User: Which surface of the target, a PqqD family protein from Bdellovibrionota, does this nanobody cover?

Target: MKLNANIAFNKVNDDEIKVLKLDDDNNVYTLEKYVAHVFEMVSNGDEVPAIKKKISEQLKSKSEKEIDAFLSSTMDEFQKLGFFE

Starting nanobody: QVQLQESGGGLVQAGGSLRLSCAASGRTLSGYLIGWFRQAPGKEREFVAAIRWEGGSTYDADSVKGRFAISRDNAKNTVYLQMNSLKPEDTAVYYCAAMNAYILTTNPRDYDYWGQGTQVTVSS

Here is the predicted structure of the unmutated complex.
């Protein structure tokens, strides 16, 4: 997936990314923890299997079904928010 | 799928206190950030406070910092907004809303689920 042209981001630390829509009212989205990690990997061009592997290592107490639901929900939210094409 | 219902609003004198409740049904609040917004007459809906259900991290708007406190009760699947030192400018309809637990935004357009609101009126 490709980052939309109107999106900028700044990685604050390993668990936090600030995302800004350049053509909006300067609203800033703060992505935390697992969602920040998914965002970064998608923006780097990583594929779903690699993202799933990384998130599974962080969410060891969650089943594969729960991890799949988390990733699907997170990707849908990114699309709703207009972060990626 | 998540249904939110606010309660606890009413008329209160300046300097007084109220506690608002946001009860969730349909599913648990696990995986959600729960926020309070308010809308005064003739104004746009504005962010007040939010709490991440898991872990309990809280975020406050500058306009209410030190006066309002957001909290939760896991057993009752309920979020609270404690409002102290109330001022006439706090008069508004207060709404609770929910979205993804790990995305913080103060833009009401981005929240997925909304309650119907509760009126808070602060008299001088």
């Amino acid at each position: 997936m490709k980052l939309n042209a109107n999106i900028a981001f700044n990685k604050v630390n390993d668990d936090e990314i600030k995302v800004l829509k350049l053509d909006d009212d300067n609203n800033v989205y703060t992505l935390e923890k697992y969602v920040a990690h998914v965002f970064e990997m998608v923006s780097n061009g990583d594929e779903v299997p690699a993202i799933k592997k990384k998130i599974s290592e962080q969410l060891k107490s969650k089943s594969e079904k729960e991890i799949d639901a988390f990733l699907s929900s997170t990707m849908d939210e990114f699309q709703k928010l207009g972060f990626f094409e | 799928q998540v249904q939110l219902q606010e309660s606890g609003g009413g008329l209160v004198q300046a300097g007084g206190s109220l506690r608002l409740s946001c009860a969730a049904s349909g599913r648990t609040l696990s995986g959600y950030l729960i926020g309070w917004f308010r809308q005064a007459p003739g104004k746009e809906r504005e962010f007040v406070a939010a709490i991440r259900w898991e872990g309990g991290s809280t975020y406050d708007a500058d306009s209410v910092k030190g006066r309002f406190a957001i909290s939760r009760d896991n057993a009752k699947n309920t979020v609270y907004l404690q409002m102290n030192s109330l001022k006439p400018e706090d008069t508004a309809v207060y709404y609770c809303a929910a979205m993804n637990a790990y995305i913080l935004t103060t833009n009401p357009r981005d929240y997925d689920y909304w309650g119907q609101g509760t009126q808070v009126t602060v008299s001088s």

Reply: Its CDR3 loop runs along the target's strand from Tyr29 to Glu32 and reaches the helical residues Val35, Glu77 and Leu81, while CDR2 meets Glu32. Numbering is sequential along each chain, not an antibody scheme. All structures and binding outcomes here are computed predictions, not assay measurements. Each variant is compared with the parent, the best design so far.

User: Does mutating the binder's threonine 105 to serine make it stick better?

Reply: No, predicted binding is much worse. Thr105, in CDR3, rests against the target's Tyr29. Serine keeps the hydroxyl but drops a methyl group, and the variant has no reliable pose to show why that matters.

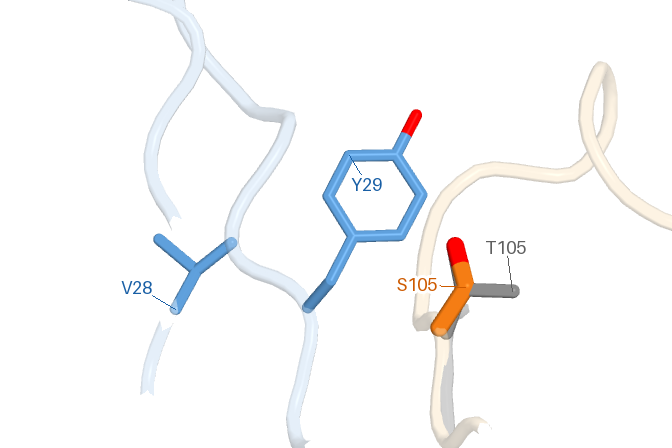
Threonine 105 to serine, with the old side chain gray, the new one orange, and the target's Val28 and Tyr29 blue. Only one of the repeated predictions is pictured each time, with dashes for its possible hydrogen bonds; the text follows the consensus of the predictions, so the two can differ.

User: Does aspartate 110 to glutamate make the association less stable?

Reply: Yes, it is predicted to be less stable. Asp110, in CDR3, hydrogen-bonds to the target's Tyr29 and lies against Leu81. A longer side chain may fit less well, but the variant's placement is uncertain.

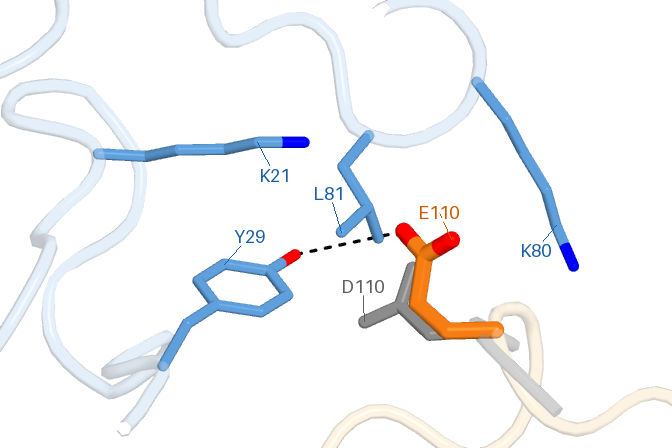
Aspartate 110 to glutamate, near the target's Tyr29 and Leu81.

User: Is asparagine 107 to serine an upgrade?

Reply: No, a predicted downgrade. Asn107, in CDR3, leans on the target's loop residue Asn27. Serine offers less reach, though no dependable pose emerges to confirm that explanation.

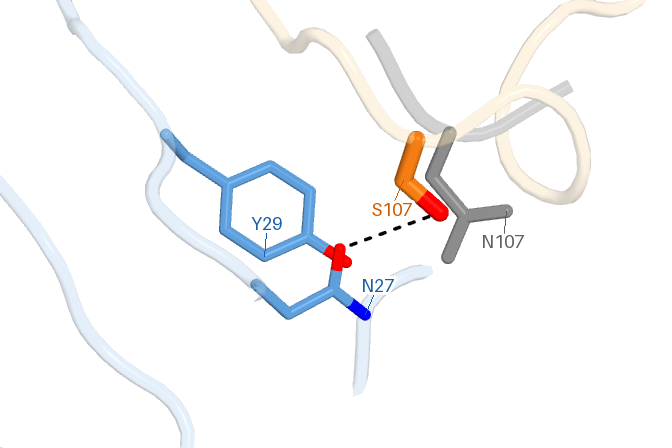
Asparagine 107 to serine, near the target's Asn27 and Tyr29.

User: Is binding diminished with serine 57 to arginine?

Reply: No, predicted binding is enhanced. Ser57, in CDR2, makes no lasting contact, whereas the long, positive arginine forms a salt bridge with the target's Glu32. That pairing probably explains the gain, and Arg57 joins the parent.

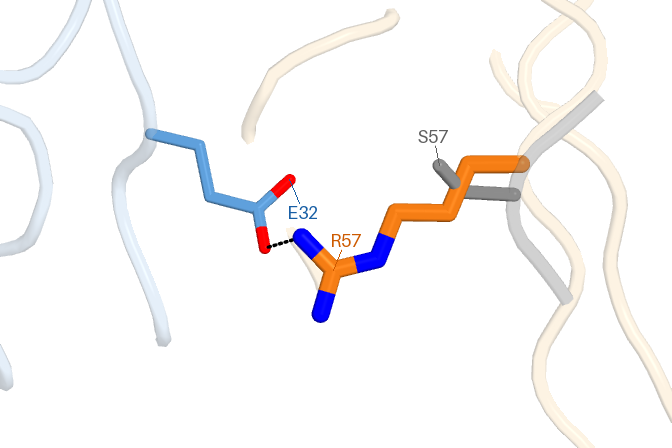
Serine 57 to arginine, beside the target's Glu32.

User: What happens to affinity with tyrosine 102 to arginine?

Reply: Predicted affinity rises, and Arg102 is kept. Tyr102, in CDR3, lies along target residues 32 to 35, pairing backbones with Glu32. Arginine instead packs against Val35 and Phe70, hydrogen-bonds to Ser73, and makes a backbone hydrogen bond to Glu77.

The whole binder shifts. Its Arg57 gains a salt bridge to Glu16 and packs against Glu32, and its Ile103 gains a backbone hydrogen bond to Glu77. Its Asp110 stops packing on Tyr29, and its Asp112 leaves the like-charged Glu77. The benefit may come from this wider rearrangement.

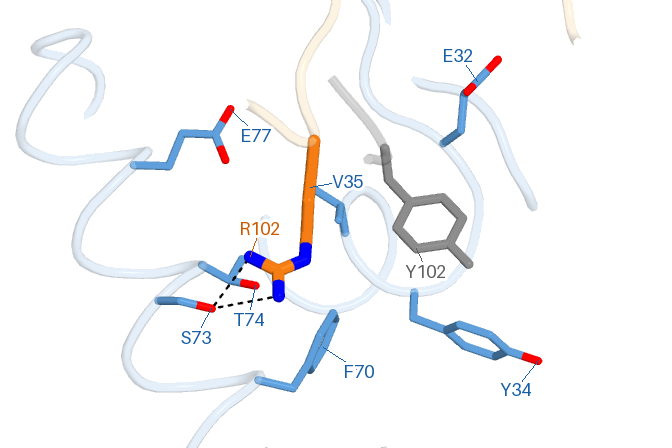
Tyrosine 102 to arginine, among the target's Glu32, Val35, Phe70, Ser73 and Glu77.

User: Tell me what threonine 105 to isoleucine does to affinity.

Reply: It lowers predicted affinity sharply. Isoleucine replaces the hydroxyl with more hydrocarbon beside the target's Tyr29. The spot may not tolerate that bulk, though the pose is too uncertain to tell.

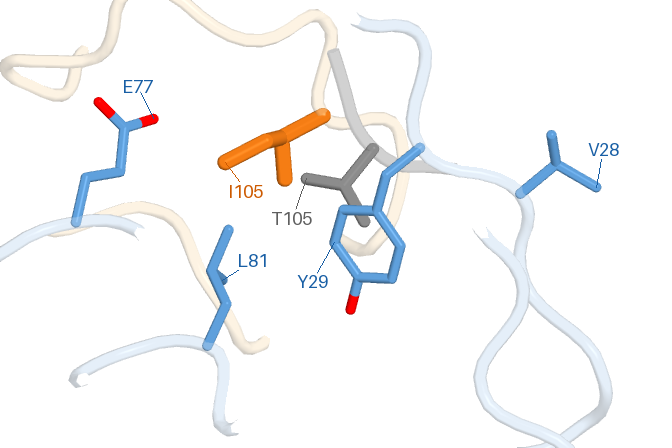
Threonine 105 to isoleucine, near the target's Val28 and Tyr29.

User: Does arginine 102 to threonine improve binding?

Reply: No, modelled binding becomes far worse. Threonine keeps the backbone hydrogen bond to the target's Glu77 and adds another bond to it, while the binder's Asn107 gains one to Tyr29. But the contacts with Val35, Phe70 and Ser73 vanish, suggesting that arginine's reach matters more.

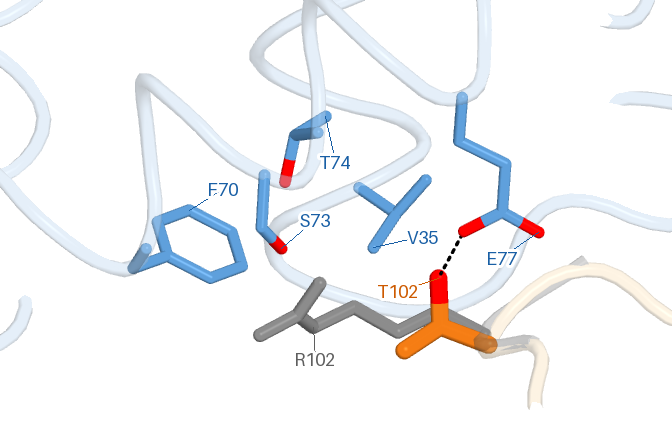
Arginine 102 to threonine, near the target's Val35, Phe70, Ser73 and Glu77.

User: Do arginine 57 to lysine, asparagine 107 to serine and aspartate 110 to glutamate together destabilize the association?

Reply: Yes, it is predicted to be much less stable. Lys57 keeps the salt bridge to the target's Glu32 but loses the packing there and the bridge to Glu16. Ser107 still touches Asn27, and Glu110 keeps the Tyr29 hydrogen bond while adding packing on Tyr29 and Leu81. The last two mutations each hurt the starting design, but blame here cannot be assigned to any one.

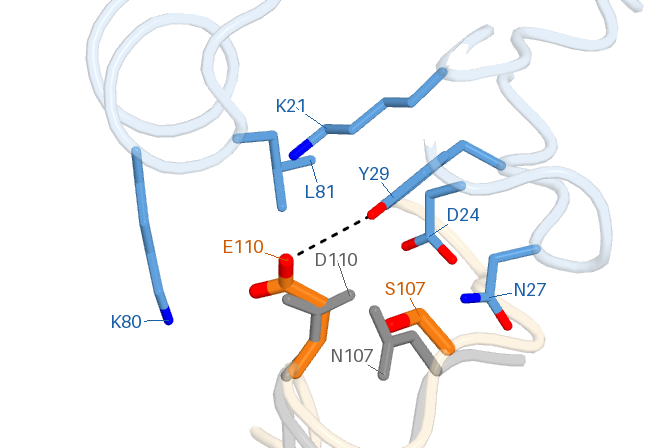
Asparagine 107 to serine and aspartate 110 to glutamate, near the target's Asn27, Tyr29 and Leu81.

User: Is isoleucine 103 to leucine an upgrade?

Reply: No, a large predicted downgrade. Ile103, in CDR3, nestles among the target's Tyr29, Leu31, Val35, Glu77, Phe78 and Leu81, a mostly hydrophobic pocket. Leucine is the same size but branches farther out and yields no convincing pose, so shape probably matters.

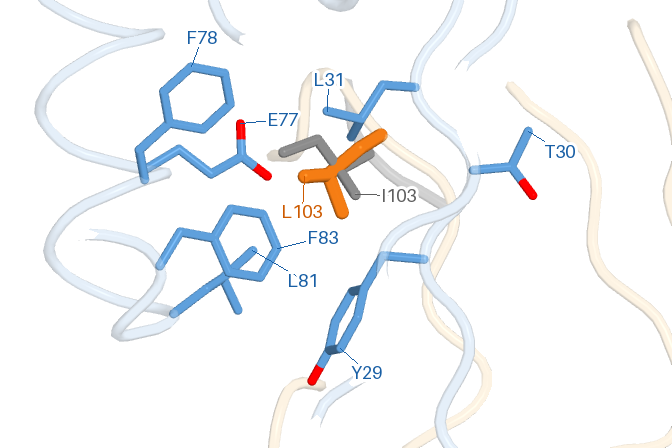
Isoleucine 103 to leucine, among the target's Tyr29, Leu31, Phe78 and Leu81.

User: Is binding diminished with isoleucine 103 to serine?

Reply: Yes, greatly diminished in the prediction, with no settled pose. A small polar side chain would presumably leave the hydrophobic pocket underfilled.

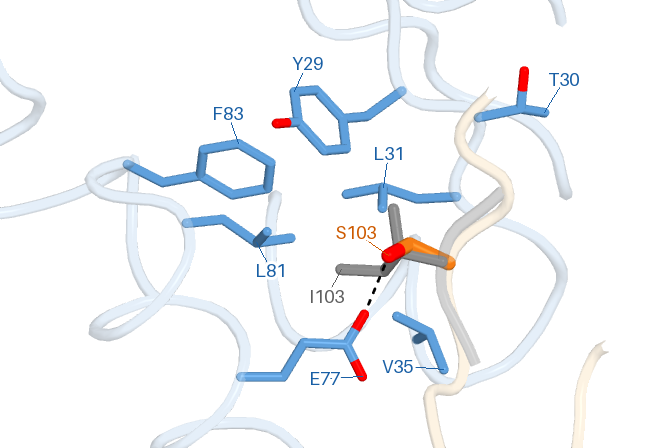
Isoleucine 103 to serine, among the target's Tyr29, Leu31, Val35 and Leu81.

User: What happens to affinity with tyrosine 59 to lysine?

Reply: Predicted affinity falls steeply. Tyr59, in CDR2, both hydrogen-bonds to and packs against the target's Glu32. Lysine could pair with that acid in principle, but the variant finds no trustworthy placement. The ring and its hydroxyl seem more useful than another positive charge.

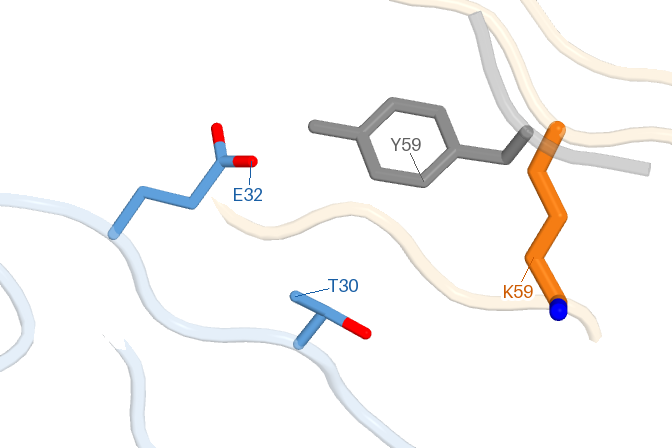
Tyrosine 59 to lysine, near the target's Thr30 and Glu32.

User: Tell me what arginine 57 to histidine does.

Reply: It lowers computed affinity considerably. Arginine bridges the target's Glu16 and Glu32, while the shorter, mostly neutral histidine only grazes Glu32. Losing that charge pairing is the likely cost.

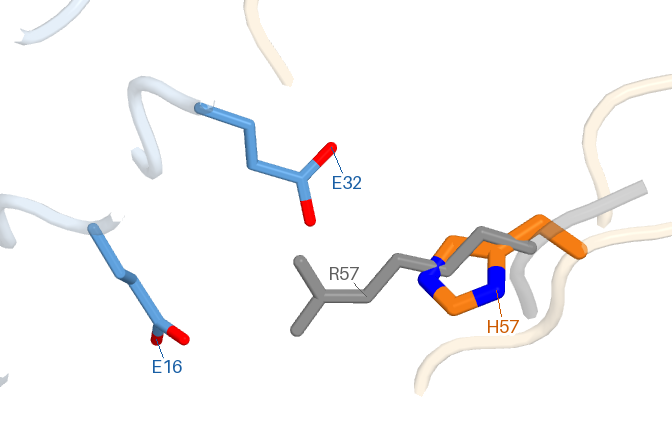
Arginine 57 to histidine, near the target's Glu16 and Glu32.

User: Does isoleucine 103 to arginine help the binder stick?

Reply: No, predicted binding is far worse, and the pose is unresolved. Although the target's Glu77 is nearby, a long charged side chain probably suits the greasy pocket poorly.

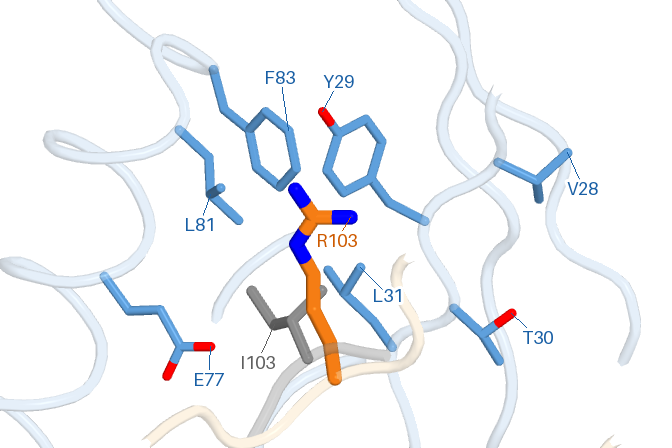
Isoleucine 103 to arginine, overlaid on the parent's pose near the target's Tyr29, Leu31, Glu77 and Leu81.

User: Does isoleucine 103 to phenylalanine make the association less stable?

Reply: Yes, much less stable in the model, with no clear pose. The ring is hydrophobic but may be too large for isoleucine's place. Together with the leucine variant, this suggests that hydrophobicity alone is insufficient.

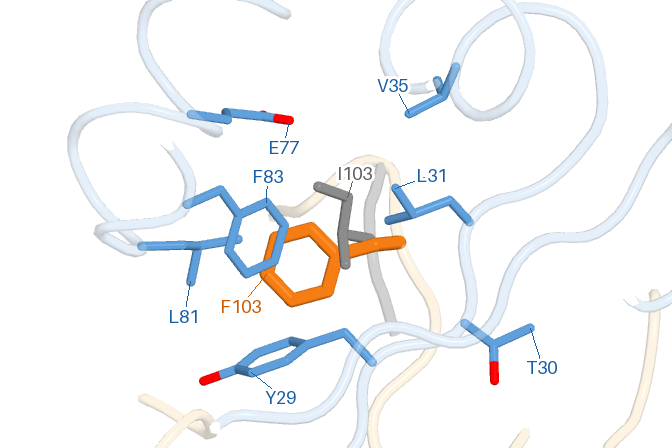
Isoleucine 103 to phenylalanine, among the target's Tyr29, Leu31, Val35 and Leu81.

User: Is arginine 57 to glutamate an upgrade?

Reply: No, a severe predicted downgrade. It puts a negative charge where arginine pairs with the target's Glu16 and Glu32. Repulsion is plausible, though there is no reliable pose to inspect.

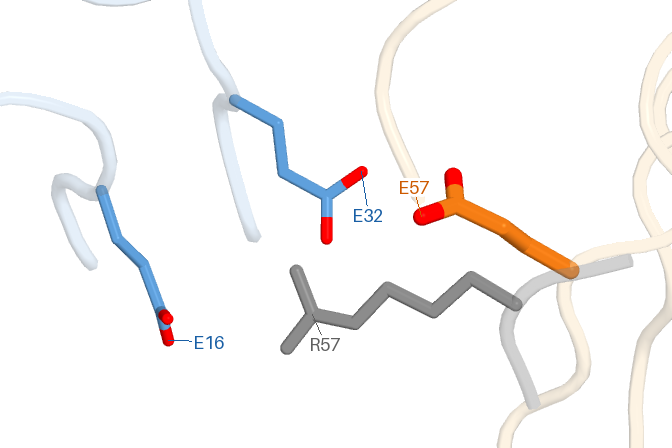
Arginine 57 to glutamate, near the target's Glu16 and Glu32.

User: Is binding diminished by threonine 105 to serine in the current parent?

Reply: No, predicted binding is greatly enhanced, and Ser105 carries forward. Serine touches the target's Tyr29 just as threonine does, while the binder's Arg57 loses its Glu16 bridge and its packing on Glu32. These contacts do not explain the gain. The same mutation badly hurts the starting design, so its effect apparently depends on Arg57, Arg102 or the shifted pose.

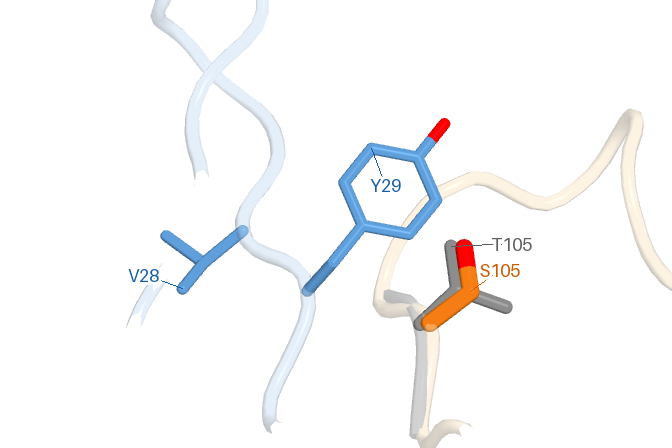
Threonine 105 to serine, beside the target's Val28 and Tyr29.

User: What happens to affinity with the binder's leucine 33 to alanine?

Reply: Predicted affinity drops heavily. Neither side chain at this CDR1 position steadily touches the target, yet the binder's Arg102 loses its packing on Val35 and Phe70 and its backbone bond to Glu77. Arg57 regains its Glu16 bridge and Glu32 packing but approaches the target's positive Lys18. Leu33 may support the binding loops from behind.

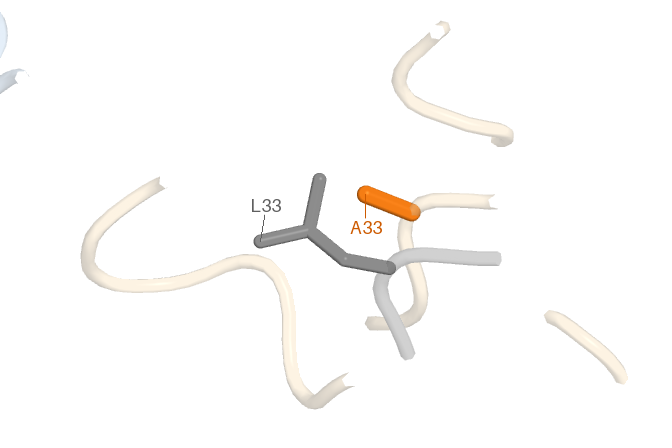
Leucine 33 to alanine, with no target residue close enough to draw.

User: Tell me what arginine 102 to proline does.

Reply: It lowers predicted affinity greatly, leaving no credible pose. Proline lacks arginine's reach toward the target's Phe70 and Ser73. It also has no backbone NH and constrains the loop, which could disrupt the bond to Glu77.

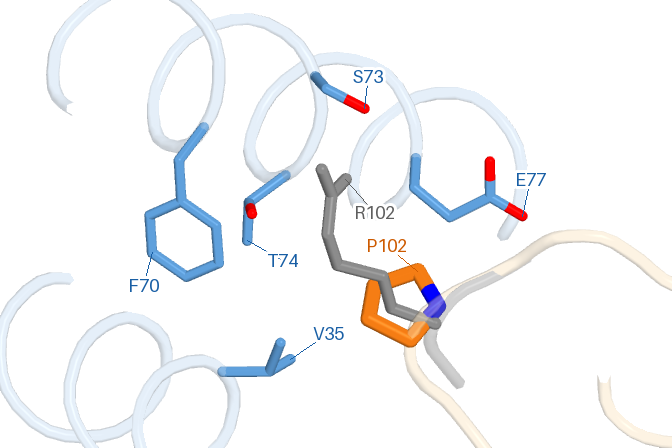
Arginine 102 to proline, near the target's Phe70, Ser73 and Glu77.

User: Do alanine 101 to methionine, leucine 104 to isoleucine and aspartate 112 to alanine together improve binding?

Reply: Yes, predicted binding improves, and all three CDR3 mutations are kept. Ala101 hardly reaches the target's Glu77, whereas Met101 lies against Glu77, Lys80 and Leu81. Ile104 retains leucine's backbone pairing and packing with Thr30 and adds contact with Glu32. Ala112 gives up aspartate's faint contact with Lys80, and Ile103 stops packing on Glu77. Broader packing may explain the gain, but no mutation can be credited separately.

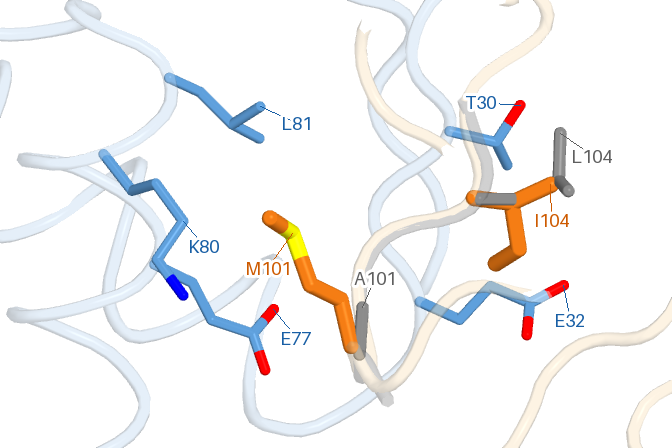
Leucine 104 to isoleucine and alanine 101 to methionine, near the target's Thr30, Glu32, Glu77, Lys80 and Leu81.

User: Which design is best overall, and what does this target want?

Reply: That last variant, with Arg57, Met101, Arg102, Ile104, Ser105 and Ala112. It is predicted to bind far better than the start, with a confidently modelled interface.

Final nanobody: QVQLQESGGGLVQAGGSLRLSCAASGRTLSGYLIGWFRQAPGKEREFVAAIRWEGGRTYDADSVKGRFAISRDNAKNTVYLQMNSLKPEDTAVYYCAAMNMRIISTNPRDYAYWGQGTQVTVSS

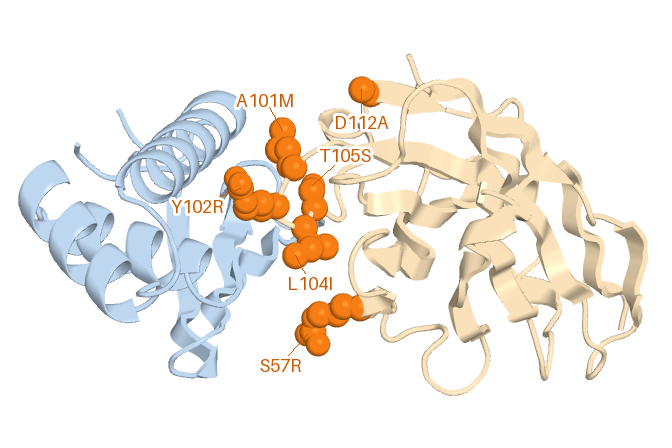
The final complex, with the target pale blue, the binder pale orange, and side chains that differ from the start as orange spheres.

The predictions favor isoleucine at binder position 103, filling the hydrophobic pocket around the target's Leu31, Phe78 and Leu81, and arginine at 102, reaching Phe70 and Ser73. Arg57 and Tyr59 supply positive charge and a hydrogen bond for the target's Glu32.

Binder residues 104 and 106 pair backbones with the target's Thr30 and Val28, while Asn107 and Asp110 hydrogen-bond to Asp24 and Tyr29. Small, polar serine is favored at 105, but only in the parent carrying both new arginines. Met101, Ile104 and Ala112 are supported only as a group.

The predictions argue against reshaping or adding polarity at binder position 103, shortening 102 or 107, lengthening 110, placing histidine or an acid at 57, replacing Tyr59 with lysine, adding bulk at 105, or trimming Leu33, even though it makes no steady contact with the target.